User: What is the target?

Model: It is TusB, a sulfurtransferase complex subunit from Paraglaciecola, or possibly one domain of it.

User: The target sequence is: MILHKLSASPFTSTSLIDCLKRAVTTDKILLTQDAIYTCQLKNAEDLLAPFAPIYCINDDLIARGIKLNQQLYQAVDYAHFVELSLTCKQVISW
The starting design, a 92-residue minibinder, is: GEKKKIEKEISELEEDLIFLDAFFKRDPEKIIYFLTGIDSNGKREPIPFLPSYISEKVYKIFEEVKSKGLDPEEFYKEVKKKIKKLIKELRQ

This is the structural model for those sequences.
């Protein structure tokens, strides 16, 4: 079980697609910084559904004025980020 | 350009500090081993992407401070001090 951390915008980077090519459905996905904008892409929901829940750093959501209306995504704080990191075998940043 | 790049780097360093504070509060003894890939028994875990997980400059600070052989509390204090110094320098 790997924690995949994404920080780049899906509008300017292929990191999400690259990540999903390597991830297995038991892996965890964490969206940080501009990667939070993934939650506004209708196309991404189908790609991400097998990996649900998709974790999003709450501070980054607040900073961007984004509200999560879908059960696909789950807001987490840094304490939860640490717990995810400790429960996974490794953390990969894309 | 250049100013936006520096502001993004500062933001990443500040987020790294917040993560490290939460990590130290949760499991202070593992902070050295989690970030360097060596467990408490001295065995290396396969954490090949540790540098890409934490910003490159923070990773270099960790390697430098790790060489001092400090206990976890002193290790974290030194790392935090160096990261804060780096942020201050970038803002100048």
């Amino acid at each position: 079980m790997i924690l995949h951390k994404l920080s780049a915008s899906p509008f300017t980077s292929t990191s999400l697609i690259d990540c999903l090519k390597r991830a297995v459905t038991t892996d965890k996905i964490l969206l940080t910084q501009d990667a939070i904008y993934t939650c506004q892409l209708k196309n991404a929901e189908d790609l991400l559904a097998p990996f649900a829940p998709i974790y999003c750093i709450n501070d980054d959501l607040i900073a961007r004025g984004i509200k999560l209306n879908q059960q696909l995504y789950q807001a987490v704080d840094y304490a939860h980020f640490v717990e995810l990191s400790l429960t996974c075998k490794q953390v990969i940043s894309w | 350009g250049e100013k936006k790049k520096i502001e993004k780097e500062i933001s990443e360093l500040e987020e790294d500090l917040i993560f490290l504070d939460a990590f130290f509060k949760r499991d202070p003894e593992k902070i050295i081993y989690f970030l360097t890939g060596i467990d408490s028994n001295g065995k290396r875990e396969p954490i090949p992407f540790l540098p890409s997980y934490i910003s490159e400059k923070v990773y270099k600070i960790f390697e430098e401070v790790k060489s001092k052989g400090l206990d976890p509390e002193e290790f974290y204090k030194e790392v935090k001090k160096k990261i804060k110094k780096l942020i201050k320098e970038l803002r100048q």
Where does it sit?

Model: The structures and the direction of each binding change are computed predictions, unconfirmed by measurement. The binder's first helix lies against a largely hydrophobic helical face formed by target Y78, F81, V82 and L86, bordered by target Q33 and the acidic D59, D60 and E83. A binder loop runs beside the target strand carrying V91 and S93. Each candidate is compared with its parent, the best design so far.

User: Does the binder gain or lose affinity with L50→Y?

Model: It gains predicted affinity and becomes the parent. In the binder's loop, L50 has no steady target contact, while tyrosine just reaches target V91. Binder S52 also loses its backbone hydrogen bond to target S93. The larger side chain may help the loop meet the strand, but so light a contact hardly explains the gain.

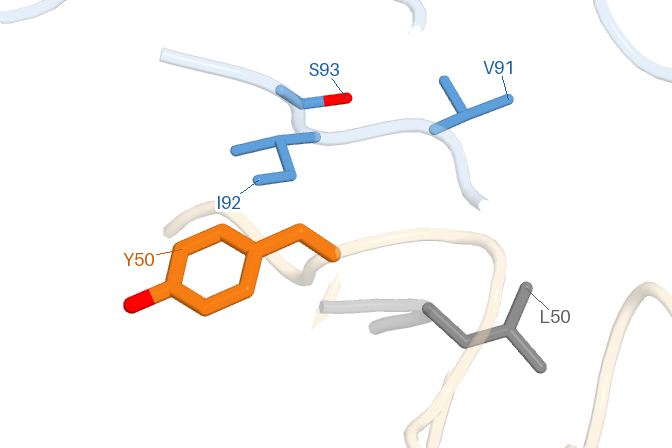
L50→Y near target V91, I92 and S93, with the old side chain gray, the new one orange and target residues blue. These views use one predicted model apiece and draw its polar contacts as dashes; the text follows the consensus of the predictions, so the two can differ.

User: Evaluate the effect of I47→Y on affinity.

Model: No discernible effect is predicted, so the parent stays. Binder I47, in the same loop, grazes target Q90, and tyrosine finds no lasting partner. A new hydrogen bond from binder E15 to target Y78 brings no evident advantage.

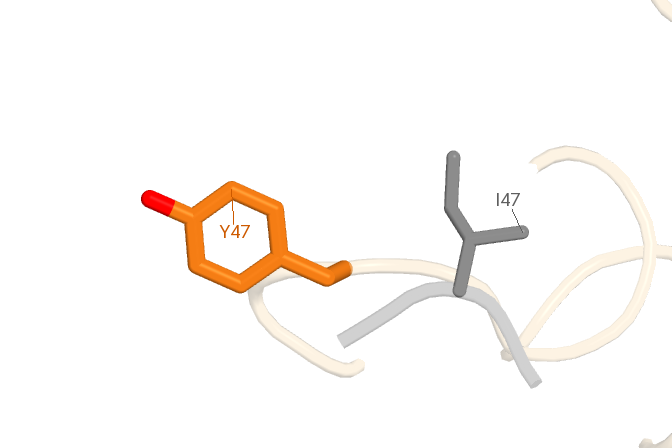
I47→Y, with no target residue close enough to draw.

User: Is F19→L harmful or helpful?

Model: Harmful, the prediction says, so F19 stays. From the binder's first helix, its ring rests on target Y78, F81, V82 and S85. Leucine keeps only the aromatic partners, and binder F34 also loses touch with target S85. Reduced coverage of this face may contribute, though that alone need not decide the outcome.

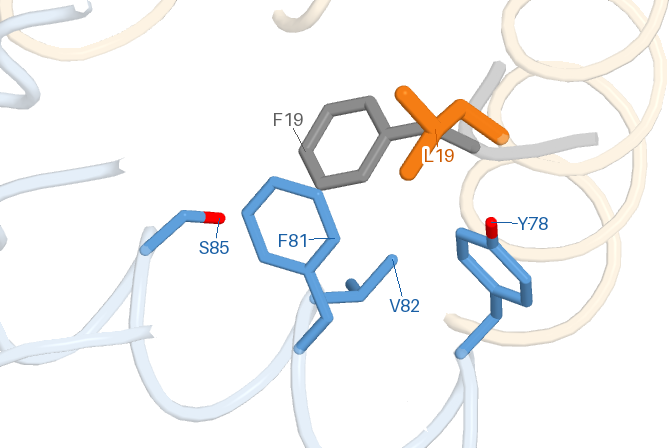
F19→L beside target Y78, F81, V82 and S85.

User: Does E15→L lose or gain affinity?

Model: It loses a great deal of predicted affinity and is dropped. Binder E15, on the first helix, hydrogen-bonds to target Q33 and lies against target Y78, although it is near the like charge of target D60. With leucine, the binder cannot be placed with confidence. Leucine's side chain forms no hydrogen bonds, which suggests that keeping a polar group here matters more than relieving the repulsion.

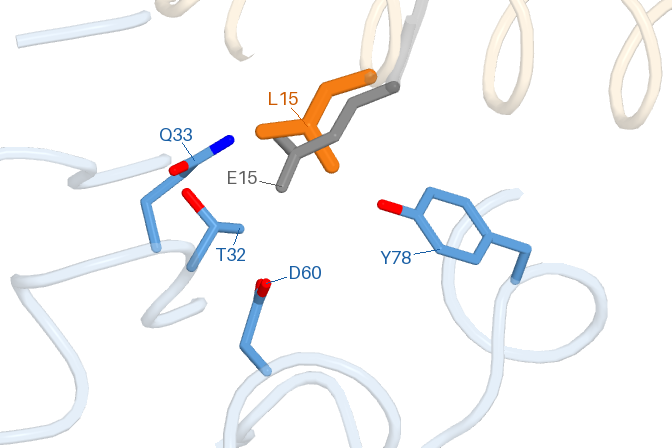
E15→L laid onto the parent's pose, with target T32, Q33, D60 and Y78.

User: What does E15→L + F34→G do to affinity?

Model: Predicted affinity decreases sharply, and neither edit is kept. Besides removing the glutamate, this candidate strips the binder's second helix of a ring that rests on target S85, and glycine tends to loosen helices. No reliable pose emerges. Since E15→L fares very badly alone, the cost of glycine is unknown.

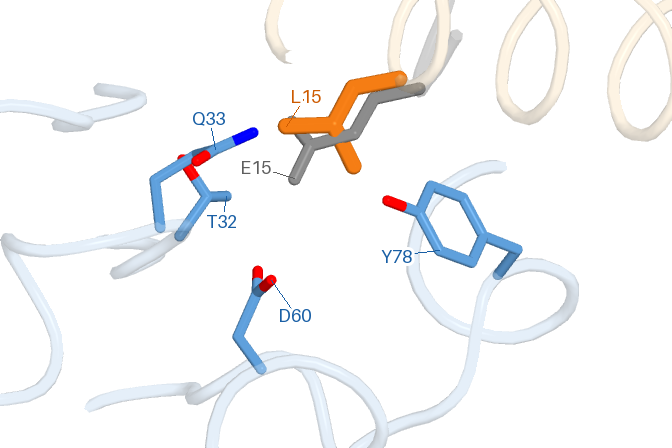
E15→L from this candidate, laid onto the parent's pose near target T32, Q33, D60 and Y78.

User: Does I18→K help or harm?

Model: It is predicted to help, and K18 joins Y50 in the parent. Binder I18, on the first helix, leans on target Y78. Lysine preserves that contact and adds a salt bridge to target D59. It plausibly suits the edge of a hydrophobic patch, with its carbon chain against the ring and its charged tip reaching the acid.

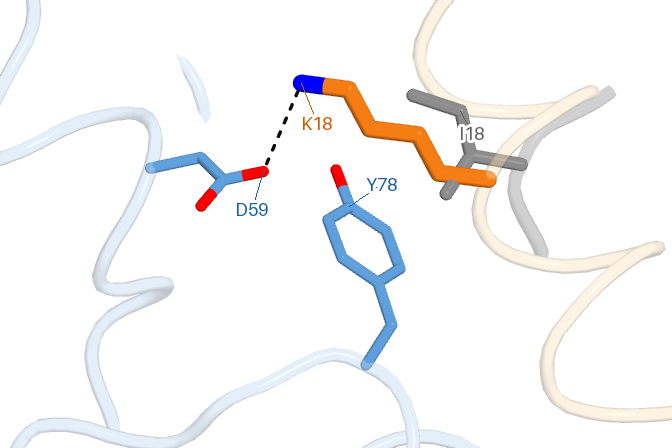
I18→K with target D59 and Y78.

User: On this parent, does I47→Y gain or lose affinity?

Model: Neither gain nor loss is predicted, so I47 stays. Here the isoleucine has no stable contact, whereas tyrosine settles against target K89, and binder S11 adds a backbone hydrogen bond to target Q33. Extra contacts do not necessarily make a better candidate.

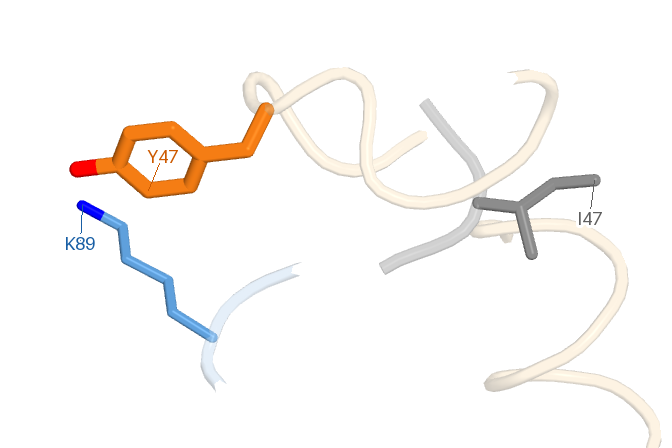
I47→Y beside target K89, with the parent laid onto the new pose.

User: Evaluate S11→R + A22→R.

Model: Computed affinity falls steeply, and the parent stands. Both positions are on the binder's first helix, where S11 hydrogen-bonds to target Q33 and A22 sits against target Y78. The candidate has no dependable pose. Long arginines may crowd places that small residues fit, but the blame cannot be assigned to either edit.

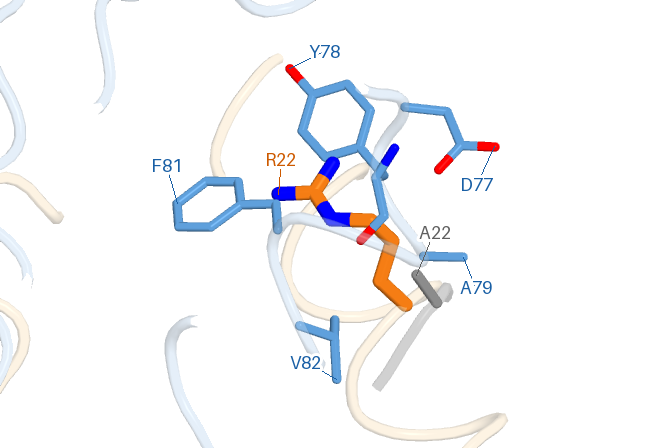
A22→R laid onto the parent's pose, near target Y78, A79 and V82.

User: Is Y50→P harmful or helpful?

Model: Neither, by the prediction, so Y50 remains. Proline brushes target V91 just as tyrosine does. In this parent, the binder's loop seems to tolerate a more constrained backbone and the loss of the aromatic ring.

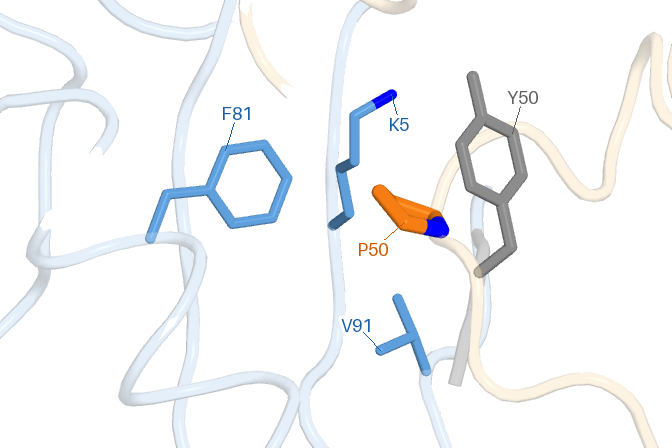
Y50→P with target K5, F81 and V91.

User: Does F19→I + P51→G lose or gain affinity?

Model: Predicted affinity is about level, and the parent is unchanged. Like leucine, binder I19 keeps target Y78 and F81 but gives up V82 and S85. Binder F34 again leaves target S85, and binder E15 gains a hydrogen bond to target Y78. Loop position 51 has no steady contact with either residue. The contacts do not explain why this fares better than F19→L: isoleucine may fit better, or glycine may compensate.

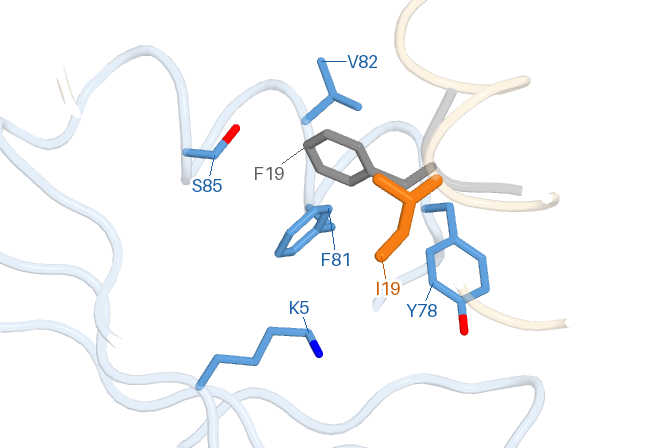
F19→I with target K5, Y78, F81, V82 and S85.

User: How does R26→N affect affinity?

Model: Modelled affinity decreases greatly, so R26 stays. This arginine on the binder's first helix stretches across target V82, E83 and L86 and forms a salt bridge with that glutamate. With asparagine, the binder's placement becomes uncertain. A short, neutral side chain probably cannot supply either the reach or the charge pairing.

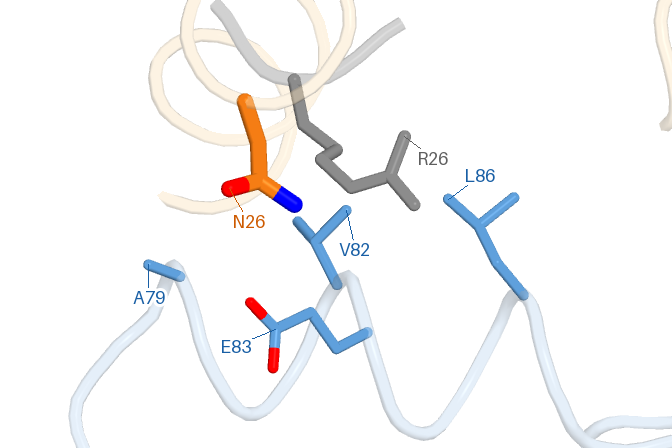
R26→N near target A79, V82, E83 and L86.

User: Is E15→K + F49→Q helpful or harmful?

Model: Harmful in the prediction, and both are dropped. In this parent, binder E15 forms a salt bridge with target K5. Lysine pairs with target D60 instead and rests on target Q33 and Y78. In the binder's loop, position 49 trades a faint contact with target V91 for faint ones with target Q90 and I92, while S52 regains its backbone bond to target S93. Losing the pairing with target K5 may be costly, but neither edit is isolated.

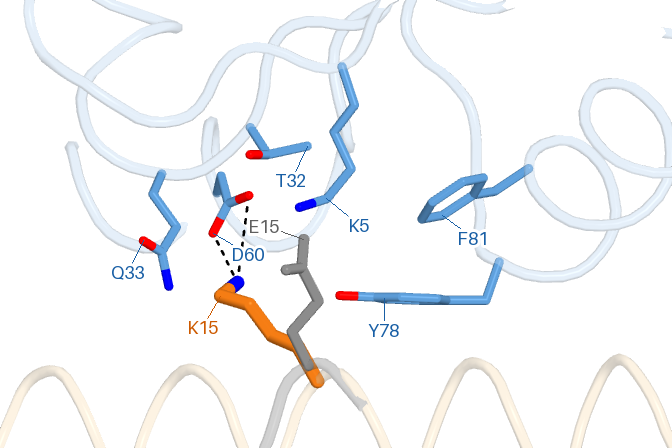
E15→K among target K5, Q33, D60 and Y78.

User: Does F49→R gain or lose affinity?

Model: It is predicted to gain, and R49 enters the parent. Binder F49 only skims target V91, whereas arginine hydrogen-bonds to the backbone of target S85, L86, C88 and K89, where the helix gives way to a loop. The end of a helix exposes carbonyl oxygens, which likely suit arginine's positive charge and hydrogen-bond donors.

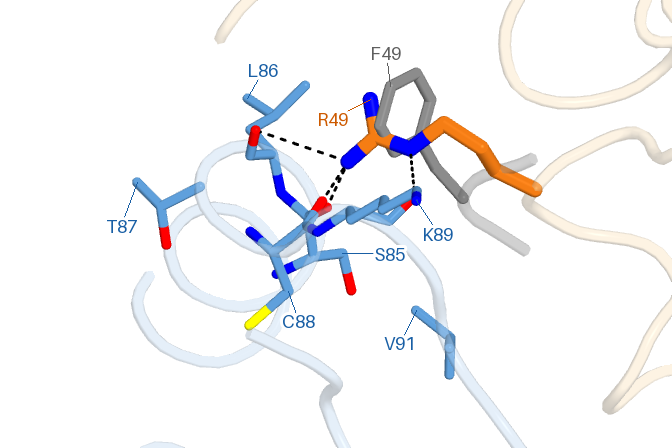
F49→R with target S85, L86, C88, K89 and V91.

User: Evaluate E12→D + A22→I.

Model: Predicted affinity drops a long way, so neither is kept. On the binder's first helix, D12 turns a glancing contact with target Q33 into a hydrogen bond, and I22 reaches beyond target Y78 to A79 and V82. Binder K8 also gains a hydrogen bond to target S7. These additions do not explain the loss. Bulk at position 22 might disturb how the helices meet, though the shorter acid could also be responsible.

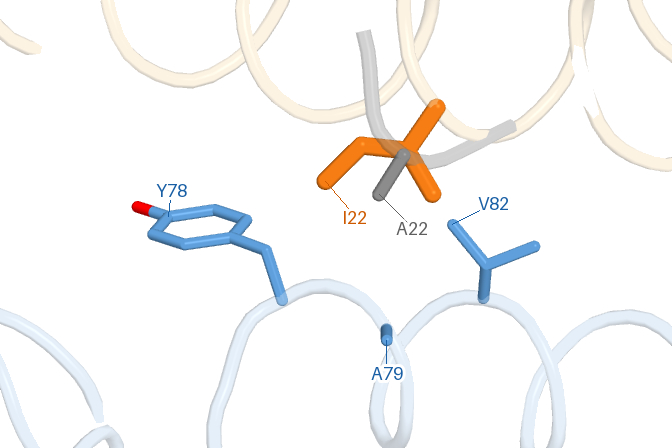
A22→I against target Y78, A79 and V82.

User: Is A22→F alone harmful or helpful?

Model: Very harmful, by the prediction, so alanine stays. Its methyl group fits against target Y78, while phenylalanine leaves the binder without a trustworthy pose. Every candidate that enlarges binder A22 fares much worse, and this isolated edit best supports the inference that space there is tight.

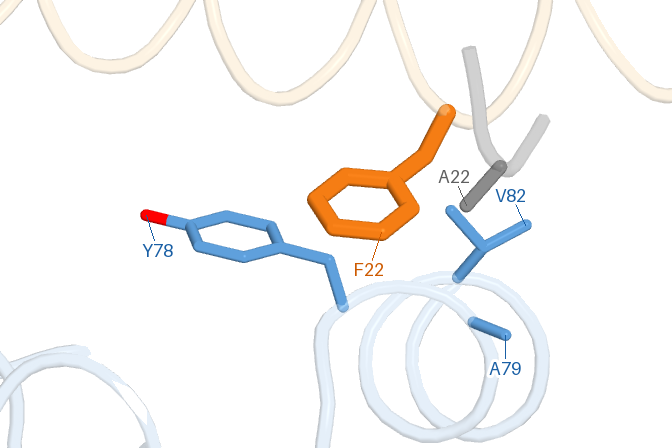
A22→F laid onto the parent's pose, with target Y78, A79 and V82.

User: Does I47→Y + K57→E lose or gain affinity?

Model: It gains a great deal of predicted affinity, and both edits pass into the parent. Binder position 47 only grazes target Q90 before and after, and position 57, on the third helix, has no steady target contact either way. The new contacts lie elsewhere: binder E12 hydrogen-bonds to target S7, and binder E15 rests on target K5 and hydrogen-bonds to target T32. Since I47→Y alone is neutral in earlier parents, K57→E or the combination may act indirectly, but local contacts do not show how.

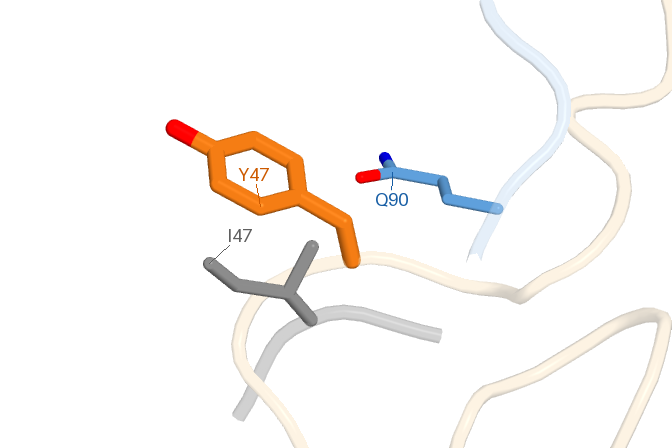
I47→Y beside target Q90.

User: What is the effect of E12→T + R26→N?

Model: Expected affinity decreases markedly, and the parent stays. Binder position 12 exchanges a salt bridge with target K5 and a hydrogen bond to target S7 for a hydrogen bond to target Q33. Binder N26 lacks the bridge to target E83 and scarcely reaches target V82 and L86. Binder E15 also stops packing against target K5, and binder R49 releases target K89. R26→N is very damaging alone in an earlier parent, so threonine's share is unclear.

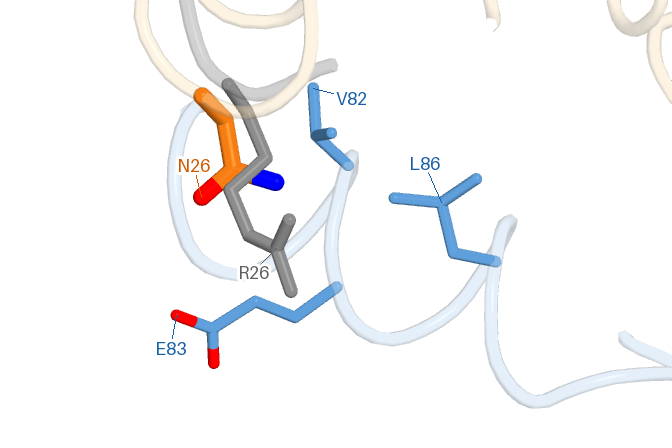
R26→N with target V82, E83 and L86.

User: Does Y50→F help or harm?

Model: It is predicted to harm greatly, so tyrosine is retained. In this parent, binder Y50 nestles against target F81 and V91, while phenylalanine holds no steady contact. Binder S52 recovers its backbone bond to target S93, but binder E15 loses its packing against target K5 and its hydrogen bonds to target T32 and Q33. The hydroxyl may help position the loop, though it has no evident hydrogen-bond partner on the target. Proline's earlier neutrality suggests that any such need depends on the parent.

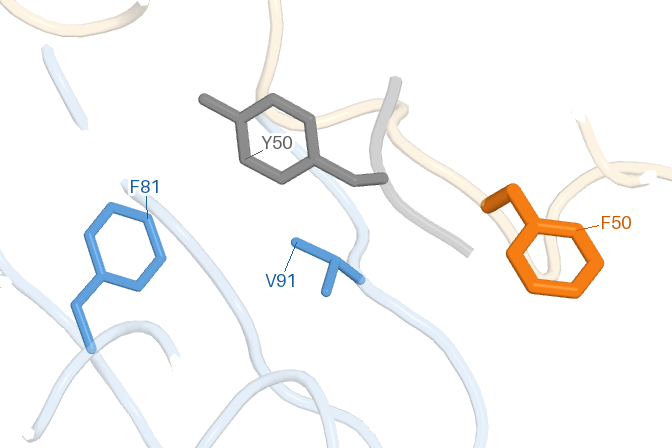
Y50→F near target F81 and V91.

User: Does R49→Y gain or lose affinity?

Model: It loses heavily in the prediction and is set aside. Binder R49 bonds to the target backbone at the helix end, lies along target K89 and pairs backbone to backbone with target V91. Tyrosine keeps none of this. Binder E15 also loses contacts with target K5 and T32, and binder F34 leaves target L86. An aromatic ring apparently cannot replace arginine's spread of donors.

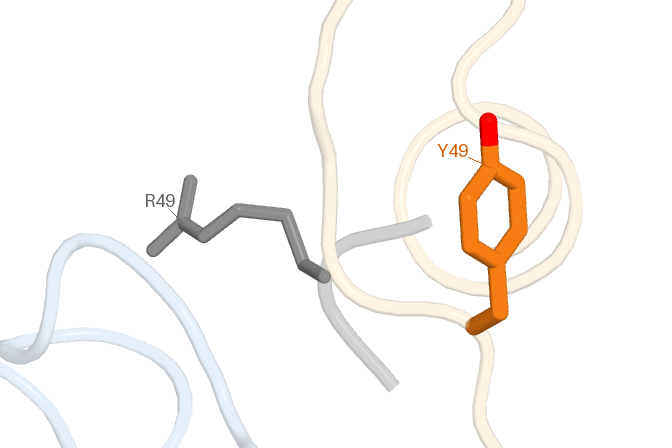
R49→Y with the parent laid onto the new pose and no target residue close enough to draw.

User: Which design is best overall?

Model: The one carrying I18→K + I47→Y + F49→R + L50→Y + K57→E, which has a confidently modelled interface and is predicted to bind far better than the start. Its sequence is: GEKKKIEKEISELEEDLKFLDAFFKRDPEKIIYFLTGIDSNGKREPYPRYPSYISEEVYKIFEEVKSKGLDPEEFYKEVKKKIKKLIKELRQ

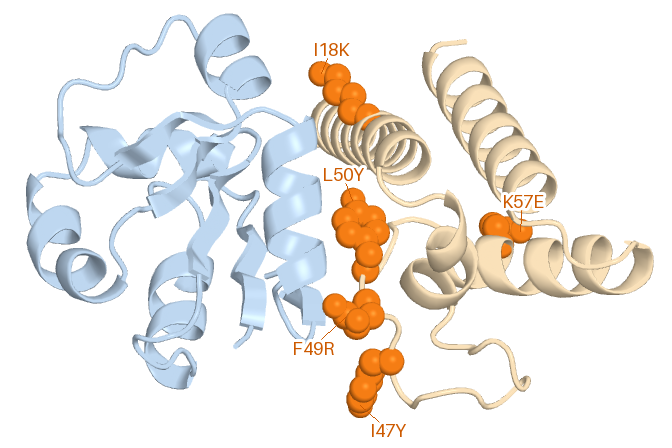
The final complex, with the target pale blue, the binder pale orange and side chains that differ from the start as orange spheres.

User: What does this target want from a binder?

Model: The predictions favor a helix with a hydrophobic center and charged edges. Binder F19, a small A22 and F23 cover the face around target Y78, F81, V82 and L86. Long positive side chains combine packing with salt bridges, binder K18 to target D59 and binder R26 to target E83. Binder E12 and E15 serve the polar patch of target K5, S7, T32 and Q33.

In the binder's loop, they favor arginine at 49 for the target's exposed backbone and, in the final setting, tyrosine at 50 against target F81 and V91. Binder Y47 and E57 are favored together, despite little direct contact. The predictions argue against leucine at binder position 15 or 19, bulk at 22, a short neutral residue at 26 and an aromatic ring at 49.